The target was a bacterial G/U mismatch-specific uracil-DNA glycosylase: MVPDIIAPGLDVLFVGYNPGVASDSQSHHFAGPGNLFWALLVDSQFTPYRLRPENDRDLLLFRLGITNIVDRMTPSSTDLSLQEMSQGAQGLAEKIRQFQPKIVCFLGKDIFRAFMGYKRSMPVSWGYVMADNRDGPGFFVAPNPSRRSTIPYGLRLYYFRSLANIVRYGVHPHIMP

The starting binder was an antibody Fv, numbered sequentially along each chain: VH: QVQLQESGPGLVKPSETLSLTCTVSGFISDRREFHWVRQAPGKGLEWLGVINYKGSTPYNTPFTSRLTISVDTSKNQFSLKLSSVTAADTAVYYCARSNNGYFAHWGQGTLVTVSS VL: EIVLTQSPDFQSVTPKEKVTITCRASQSVTFRLHWYQQKPDQSPKLLIKHATTLESGIPSRFSGSGSGTDFTLTINSLEAEDAATYYCQQEFFDIDTFGQGTKLEIK

This is the structural model for those sequences.
């Protein structure tokens, strides 16, 4: 079981799929060998130095948090059923209502589809997703930091940097898809 | 709050193309899906298909060869074209917006009659 | 294709009675089943979302239950204004489907 890193007043709540074997055994987020999350955070200047998994709770000092859409440990996110993802989306909506983060960052397109209740065939773009109302949380879709993903590091970093820039400077509502 | 309004001709001749537009109050958001649903007189509801602002759709299986749904975000509109219509396509046509899969917002509906 | 079969197709009912409408799915749709009311010459109106959650503004005499393949809409004390046609809808799969409808009339 990996406890959420969540509090009121977050700039970004990151949402992963599920804990992997290493993360669950250590009770720390993104602890799997080769996971790129912590490198992406420092390289995008979200954090001033590279955090390690055992210091994952220090994210709160930077107004950053982490949760997963599914709490169950699996060796791979490809083991998650559509039903698990759909049920997890309901729990995530409650956390968002309770803690009111400014931006929710989904670390994968399937997490975002599940949260929004989209058809599986509906395409999703990386990046900022326009809010329904002016006071609601912003949504952002970023590549999964897992080593199992084949997305090049440079592209993952591009979107993490884009998110960091939105946190610092804001974004205009009519941003191109 | 959000309002949907169908528009288009009420009478279409057999073998022609039925063409309808749904106008959305405000603007079409990245977060929403927009649907067409029809109801033949005295019959039940039949889902036709869905579109998002990027123009991607699944269509209901019987309609895949005849149906085109499109979106024009600059006009806050999405559209339905159904080709080669017959009397069986006579129905009230609704547009609807979904949030988390359910349809909380519906247009008023527009009757389209297919008749010689 | 997921078929939703409602029962009954039609029912004549007396005010203040309890009314139960069922919806059976040909495959599991989990909790992603919704209920609508439609009065003559009107658009459908959402009553119950996600099998059991009452939509805001809907009277508490309406309730929903079930999951997977078997779902129930209940009206616990029927009022005259509840005369309408009721539909279930699933959206768990890429192609949405509706039940064939259940028409309630007042005796």
């Amino acid at each position: 079981m990996v406890p959420d890193i969540i509090a009121p007043g977050l700039d970004v709540l990151f949402v992963g799929y599920n804990p992997g074997v290493a993360s669950d055994s250590q009770s720390h987020h993104f602890a799997g060998p080769g996971n790129l999350f912590w490198a992406l955070l420092v390289d995008s200047q979200f954090t001033p130095y590279r955090l390690r998994p055992e210091n994952d709770r220090d994210l709160l000092l930077f107004r950053l948090g982490i949760t997963n859409i599914v709490d169950r440990m699996t060796p791979s996110s490809t083991d998650l059923s559509l039903q698990e993802m759909s049920q997890g989306a309901q729990g995530l909506a409650e956390k968002i209502r309770q803690f009111q983060p400014k931006i929710v960052c989904f670390l994968g397109k399937d997490i975002f589809r599940a949260f929004m209740g989209y058809k599986r065939s509906m395409p999703v773009s990386w990046g900022y997703v326009m809010a329904d109302n002016r006071d609601g949380p912003g949504f952002f879709v970023a590549p999964n930091p897992s080593r199992r993903s084949t997305i090049p590091y440079g592209l993952r970093l591009y979107y993490f940097r884009s998110l960091a820039n939105i946190v610092r400077y804001g974004v205009h509502p009519h941003i191109m898809p | 709050q959000v309002q949907l309004q169908e528009s288009g001709p009420g009478l279409v001749k057999p073998s022609e193309t039925l063409s309808l537009t749904c106008t959305v109050s405000g603007f079409i958001s990245d977060r929403r899906e927009f649907h067409w649903v029809r109801q033949a007189p005295g019959k039940g509801l039949e889902w036709l298909g869905v579109i998002n602002y990027k123009g991607s759709t699944p269509y209901n299986t019987p309609f895949t060869s005849r149906l085109t749904i499109s979106v024009d975000t600059s006009k806050n509109q999405f559209s339905l074209k159904l080709s080669s219509v017959t009397a069986a396509d006579t129905a009230v046509y609704y547009c609807a917006r979904s949030n988390n899969g359910y349809f909380a917002h519906w247009g008023q509906g527009t009757l389209v009659t297919v008749s010689s | 294709e997921i078929v939703l079969t409602q029962s009954p197709d039609f029912q004549s009912v007396t005010p203040k009675e309890k009314v139960t409408i069922t919806c059976r799915a040909s495959q599991s749709v989990t909790f992603r089943l919704h209920w609508y009311q439609q009065k003559p010459d009107q658009s459908p109106k959402l009553l119950i979302k996600h099998a059991t959650t009452l939509e805001s503004g809907i009277p508490s005499r309406f309730s929903g239950s079930g999951s997977g393949t078997d779902f129930t809409l209940t009206i616990n004390s029927l009022e005259a204004e509840d005369a309408a046609t009721y539909y279930c809808q699933q959206e768990f799969f890429d192609i949405d489907t509706f039940g064939q409808g259940t028409k309630l009339e007042i005796k």

All structures and binding effects were predicted rather than measured, so they may be mistaken.

## Candidate 1

We began with H:S56T, in the heavy chain's CDR-H2, where serine rested against the target's P123 (target residues carry no prefix). With this mutation, predicted binding came out stronger, and the candidate became the parent for what followed.

Threonine only grazed P123, but H:K54 picked up V124, and H:T57 met K119 and M122. The gain may have come through those neighbours.

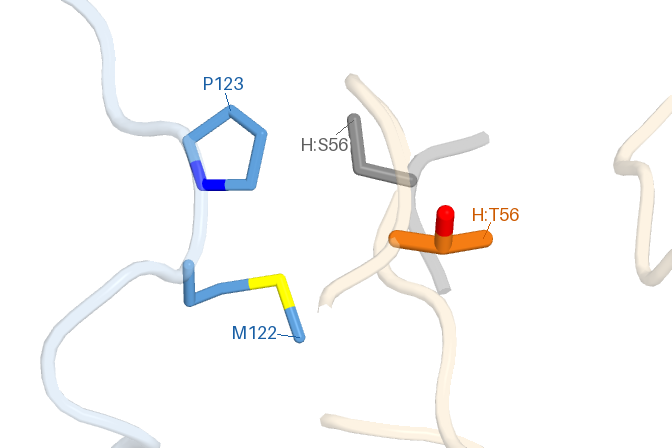
H:S56T beside M122 and P123, with the old side chain gray, the new one orange and target residues blue. Each close-up shows one of several predicted models, with close polar atoms joined by dashes; only those that persist from model to model count as bonds in the text.

## Candidate 2

Next came H:Y53N + L:D96Y. The CDR-H2 tyrosine had hydrogen-bonded to S125, and the aspartate, in the light chain's CDR-L3, had formed a salt bridge with K119. The predicted effect was strongly unfavorable, so the parent stayed.

No reliable binding pose emerged. Losing the charge opposite K119 plausibly hurt, though neither mutation was tried alone.

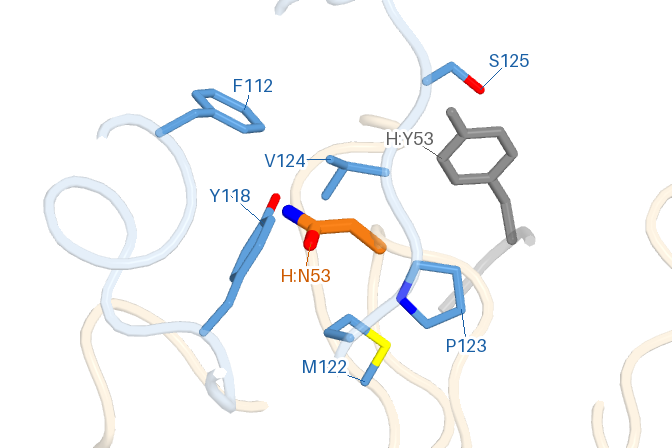
H:Y53N laid onto the parent's pose, near target Y118, M122 and S125.

## Candidate 3

L:T30Y replaced a CDR-L1 threonine that lay against Q83 on a target helix. With tyrosine there, the complex was expected to be less stable, and the mutation was dropped.

The ring found no lasting partner, and H:D30 and H:K54 lost hydrogen bonds. Its bulk may have shifted the whole binder.

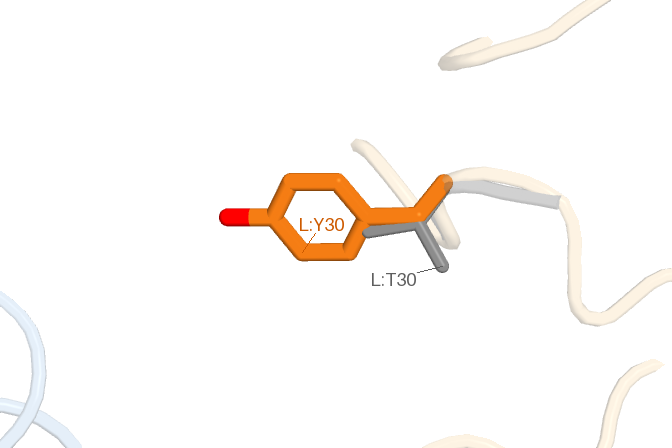
L:T30Y, with the parent laid onto the new pose and no target residue close enough to draw.

## Candidate 4

In H:R31F + H:V50F, the CDR-H1 arginine had nestled among M116, V129, A131 and F139 and bonded to P137's backbone, while the CDR-H2 valine had touched M122. Computed binding came out far weaker than for the parent.

The binder could not be placed with confidence. Phenylalanine lacks arginine's flexibility and hydrogen-bond donors and is much larger than valine, so either ring could have been responsible.

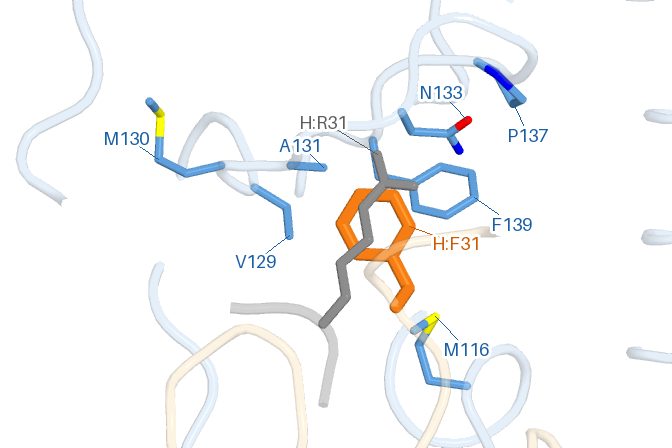
H:R31F among target M116, V129, A131, P137 and F139.

## Candidate 5

H:R32Y + H:T56S + H:N100M spanned all three heavy-chain CDRs. Arginine had paired with D132, threonine had brushed P123, and asparagine had skimmed F115, M116 and G117. The predicted effect was strongly favorable, and this became the parent.

H:Y32 hydrogen-bonded to D135 and the backbone of D132. The restored H:S56 bonded to S121's backbone, and H:M100 settled against F115 and M116. A flexible, nonpolar side chain probably suited that greasy patch better than an amide, but the credit could not be divided.

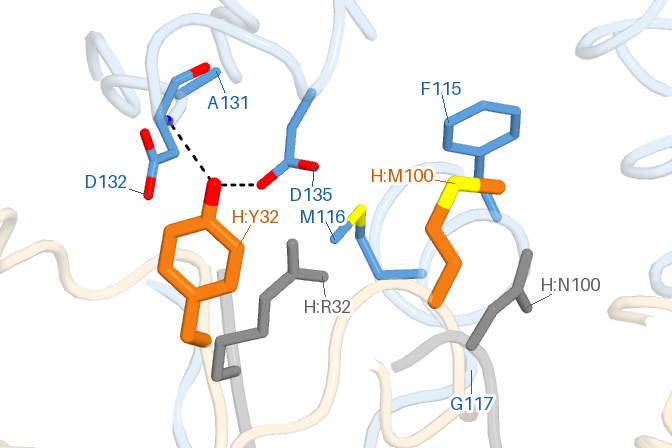
H:R32Y + H:N100M with target F115, M116, D132 and D135.

## Candidate 6

H:D30S + H:M100G changed a CDR-H1 aspartate that scarcely reached Y118 and the CDR-H3 methionine covering F115 and M116. Once the binder acquired both, the modelled complex was far less stable.

Its pose was uncertain. Glycine offers no side chain to cover the patch and loosens a loop, which made it the likelier cause.

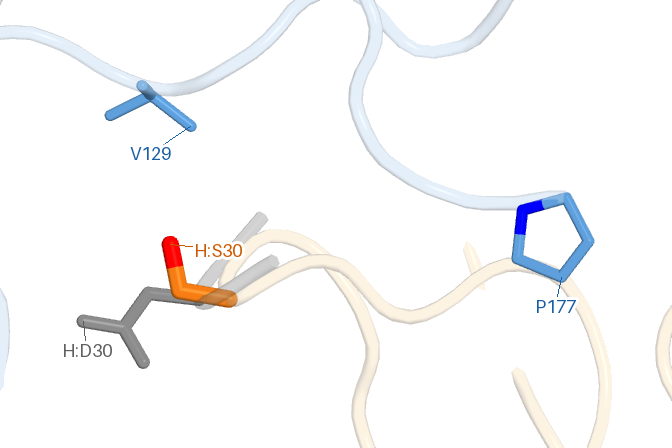
H:D30S with target V129 and P177.

## Candidate 7

Then came H:F27L + H:G101A. The CDR-H1 phenylalanine had stretched across M130, A131 and D132, and the CDR-H3 glycine had grazed M116. Predicted binding came out weaker, and the parent stood.

Leucine kept M130 and A131 but missed D132, while alanine met G117. Despite gains at H:S29 and H:D30, both H:Y32 and H:V50 lost packing, suggesting a looser fit.

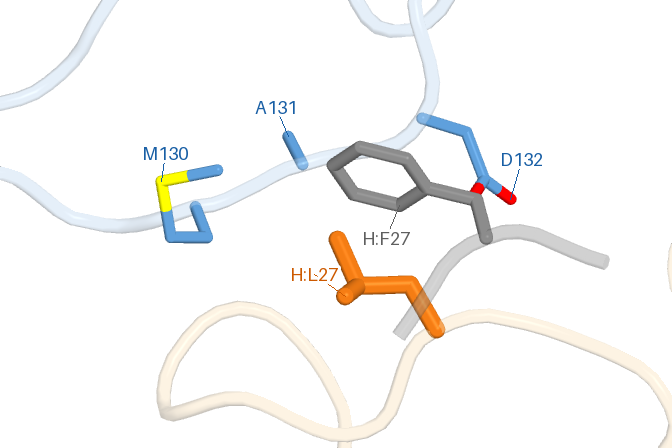
H:F27L beside target M130, A131 and D132.

## Candidate 8

H:K54D + H:M100N reversed the charge of a CDR-H2 lysine that had contacted P123 and S125, and replaced the methionine on F115 and M116. The computed effect on binding was very unfavorable.

There was no dependable pose to inspect. Lost nonpolar packing probably mattered, but earlier parents had docked with H:N100, so the charge reversal may have contributed too.

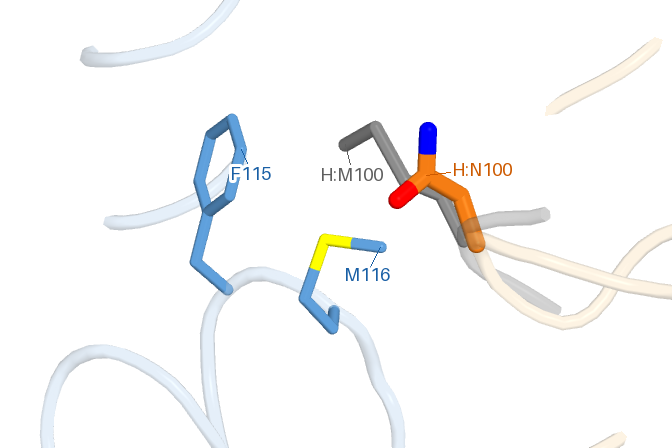
H:M100N laid onto the parent's pose, beside target F115 and M116.

## Candidate 9

Before H:Y32L + H:I51V + L:R32Q, the tyrosine had bonded to D132 and D135, and the CDR-H2 isoleucine had brushed M122. The CDR-L1 arginine had bonded to S86 and the backbones of A114 and F115. With these mutations, the complex was predicted to be much less stable.

No trustworthy pose appeared. Leucine has no hydroxyl, and glutamine is shorter than arginine and uncharged, so both chains may have lost polar anchors.

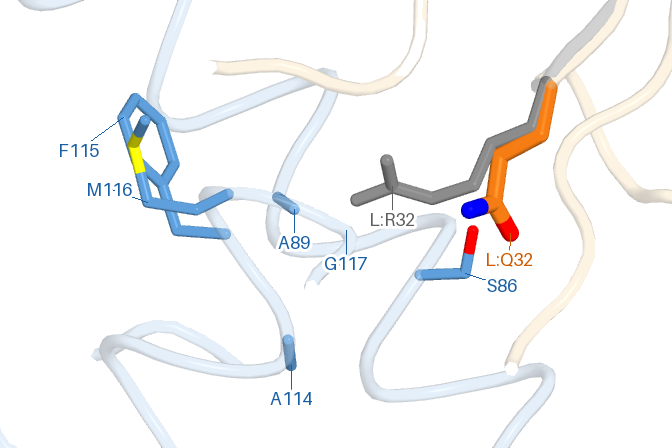
L:R32Q laid onto the parent's pose, near target S86, A114 and F115.

## Candidate 10

H:T57A + L:E91G trimmed a CDR-H2 threonine lightly touching M122 and a CDR-L3 glutamate lightly touching G117 and K119. With this pair, modelled binding came out stronger, giving us a new parent.

Alanine held no steady contact, glycine stayed marginal, and L:D94 lost a backbone hydrogen bond to K119. The contacts did not explain the gain.

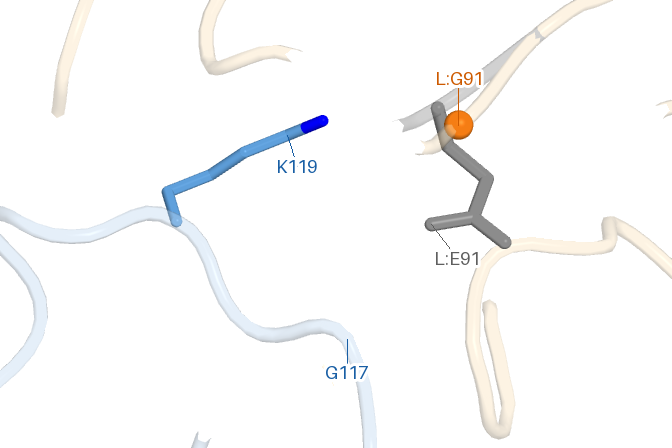
L:E91G near target G117 and K119.

## Candidate 11

H:Y32S changed only the CDR-H1 tyrosine that bonded to D132 and D135 and leaned on the latter. The predicted effect was unfavorable.

Serine made no persistent contact, although H:S29 and H:N99 picked up D132. A hydroxyl alone was apparently not enough without the ring's reach and packing.

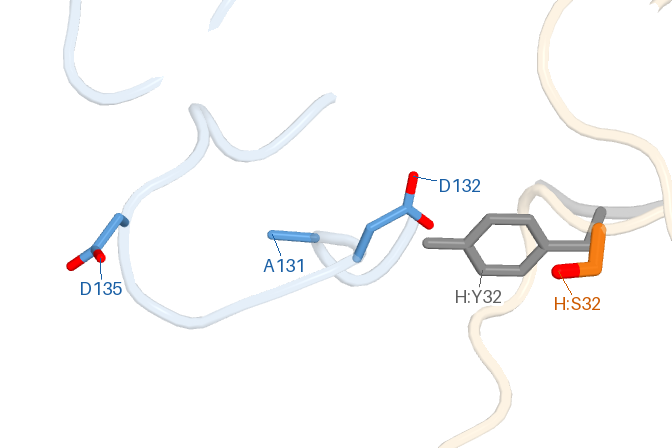
H:Y32S with target A131, D132 and D135.

## Candidate 12

In H:P58T + H:M100W + L:R32W, the CDR-H2 proline had rested on K119 and M122, and the methionine on F115 and M116. The arginine had bonded to the backbones of A114 and F115. Given all three mutations, the complex was expected to be far less stable.

Both tryptophans lay against F115 and M116, but the arginine's hydrogen bonds vanished, H:R31 lost M116, and threonine merely skimmed S121 and M122. Two large rings may have crowded one patch.

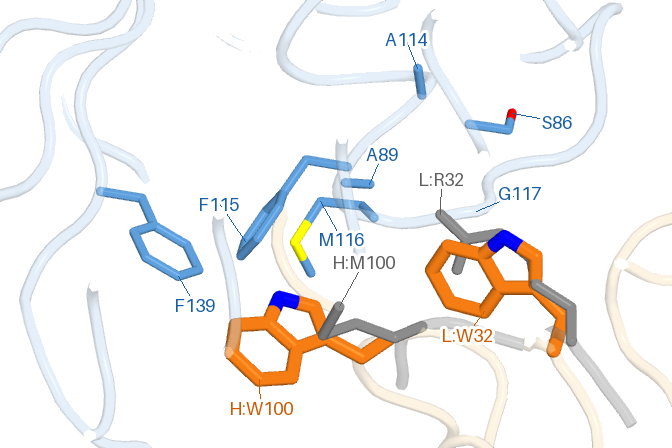
L:R32W + H:M100W around target A114, F115, M116 and G117.

## Candidate 13

H:R97K altered a CDR-H3 arginine that formed salt bridges with D132 and D135. With lysine, predicted binding came out weaker.

Lysine held neither aspartate, and H:Y32 lost its hydrogen bonds to them as well. Since the charge was unchanged, arginine's broad, forked guanidinium group probably organized this cluster.

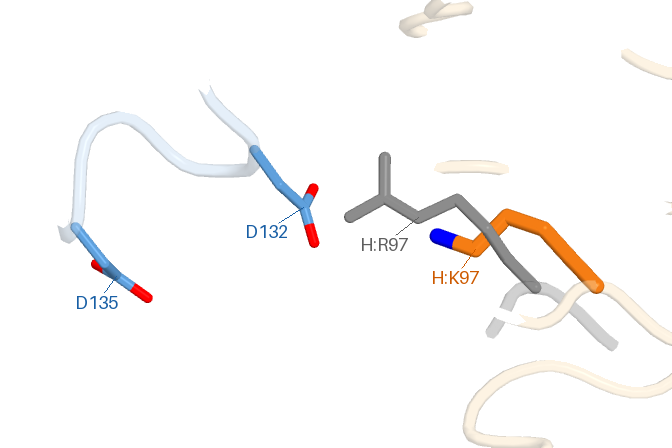
H:R97K with target D132 and D135.

## Candidate 14

H:G26N + H:Y32H changed two CDR-H1 residues, a glycine with no regular partner and the tyrosine engaging D132 and D135. The computed effect was unfavorable for binding.

Asparagine found no partner either, and histidine bonded to D132 but not D135. Shorter reach again seemed a reasonable explanation, although replacing glycine could also have strained the loop.

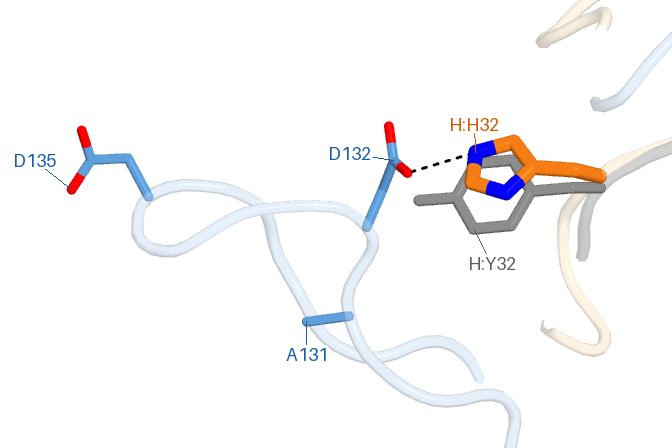
H:Y32H beside target A131, D132 and D135.

## Candidate 15

H:F27M + H:N52E + H:S56Y replaced the phenylalanine spanning M130 to D132 and, in CDR-H2, an asparagine on M122 and a serine contacting S121 and P123. With these in place, the modelled complex was less stable.

Glutamate and tyrosine both lay against M122 and P123, but serine's bond to the S121 backbone disappeared. Methionine, like leucine earlier, missed D132. Those losses may have outweighed the added packing.

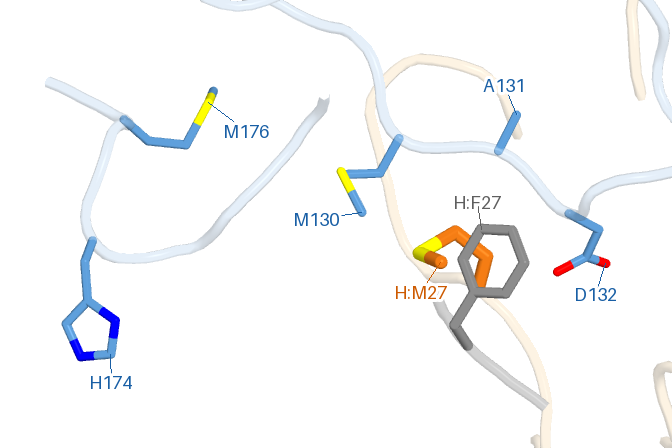
H:F27M near target M130, A131 and D132.

## Candidate 16

L:R32N changed only the CDR-L1 arginine bonded to the backbones of A114 and F115. Predicted binding came out far weaker than for the parent.

Asparagine bonded to M116's backbone instead, and the binder adopted a different pose. Arginine's length and charge likely suited the carbonyls at that helix end, consistent with the glutamine and tryptophan candidates.

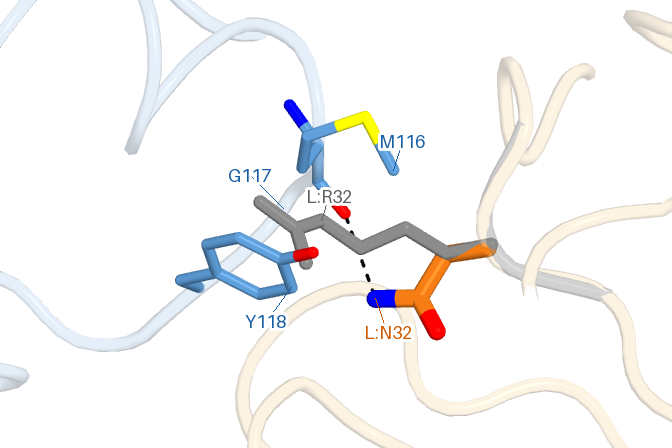
L:R32N, with the parent laid onto the new pose, near target M116, G117 and Y118.

## The design and its interface

Candidate 10 ranked best overall, with predicted binding far stronger than the start's and a confidently modelled interface. It differed from the start by H:R32Y + H:T57A + H:N100M + L:E91G.

Its sequence was: VH: QVQLQESGPGLVKPSETLSLTCTVSGFISDRYEFHWVRQAPGKGLEWLGVINYKGSAPYNTPFTSRLTISVDTSKNQFSLKLSSVTAADTAVYYCARSNMGYFAHWGQGTLVTVSS VL: EIVLTQSPDFQSVTPKEKVTITCRASQSVTFRLHWYQQKPDQSPKLLIKHATTLESGIPSRFSGSGSGTDFTLTINSLEAEDAATYYCQQGFFDIDTFGQGTKLEIK

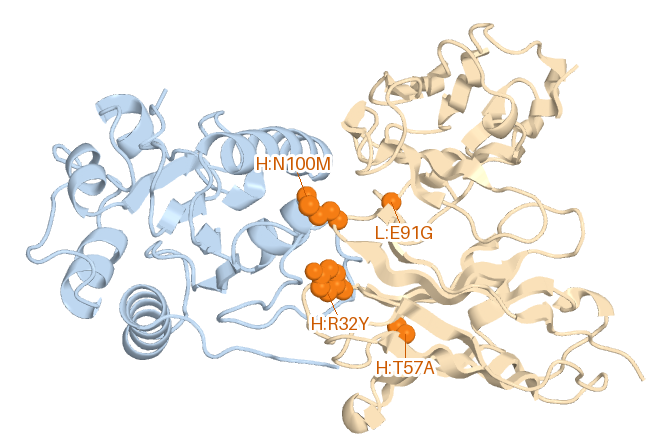
The whole final complex, with the target pale blue, the binder pale orange and side chains that differ from the start as orange spheres.

So what did this target want? At its acidic D132 and D135, the predictions favored arginine at H:97 and tyrosine at H:32. At the backbone of A114 and F115, they favored arginine at L:32. Single mutations supported each of these choices.

Combined mutations gave less certain support to a flexible nonpolar H:M100 on F115 and M116, an aromatic H:F27 along M130 to D132, and a long H:R31 reaching toward F139. The same held for H:K54 at S125, a small hydroxyl side chain at H:56, and an acidic L:D96 opposite K119. Small residues were accommodated at H:57 and L:91.

The predictions argued against shortening the polar anchors, treating lysine as equivalent to arginine, and adding a bulky ring at L:30 or, more tentatively, extra rings around M116 and M122.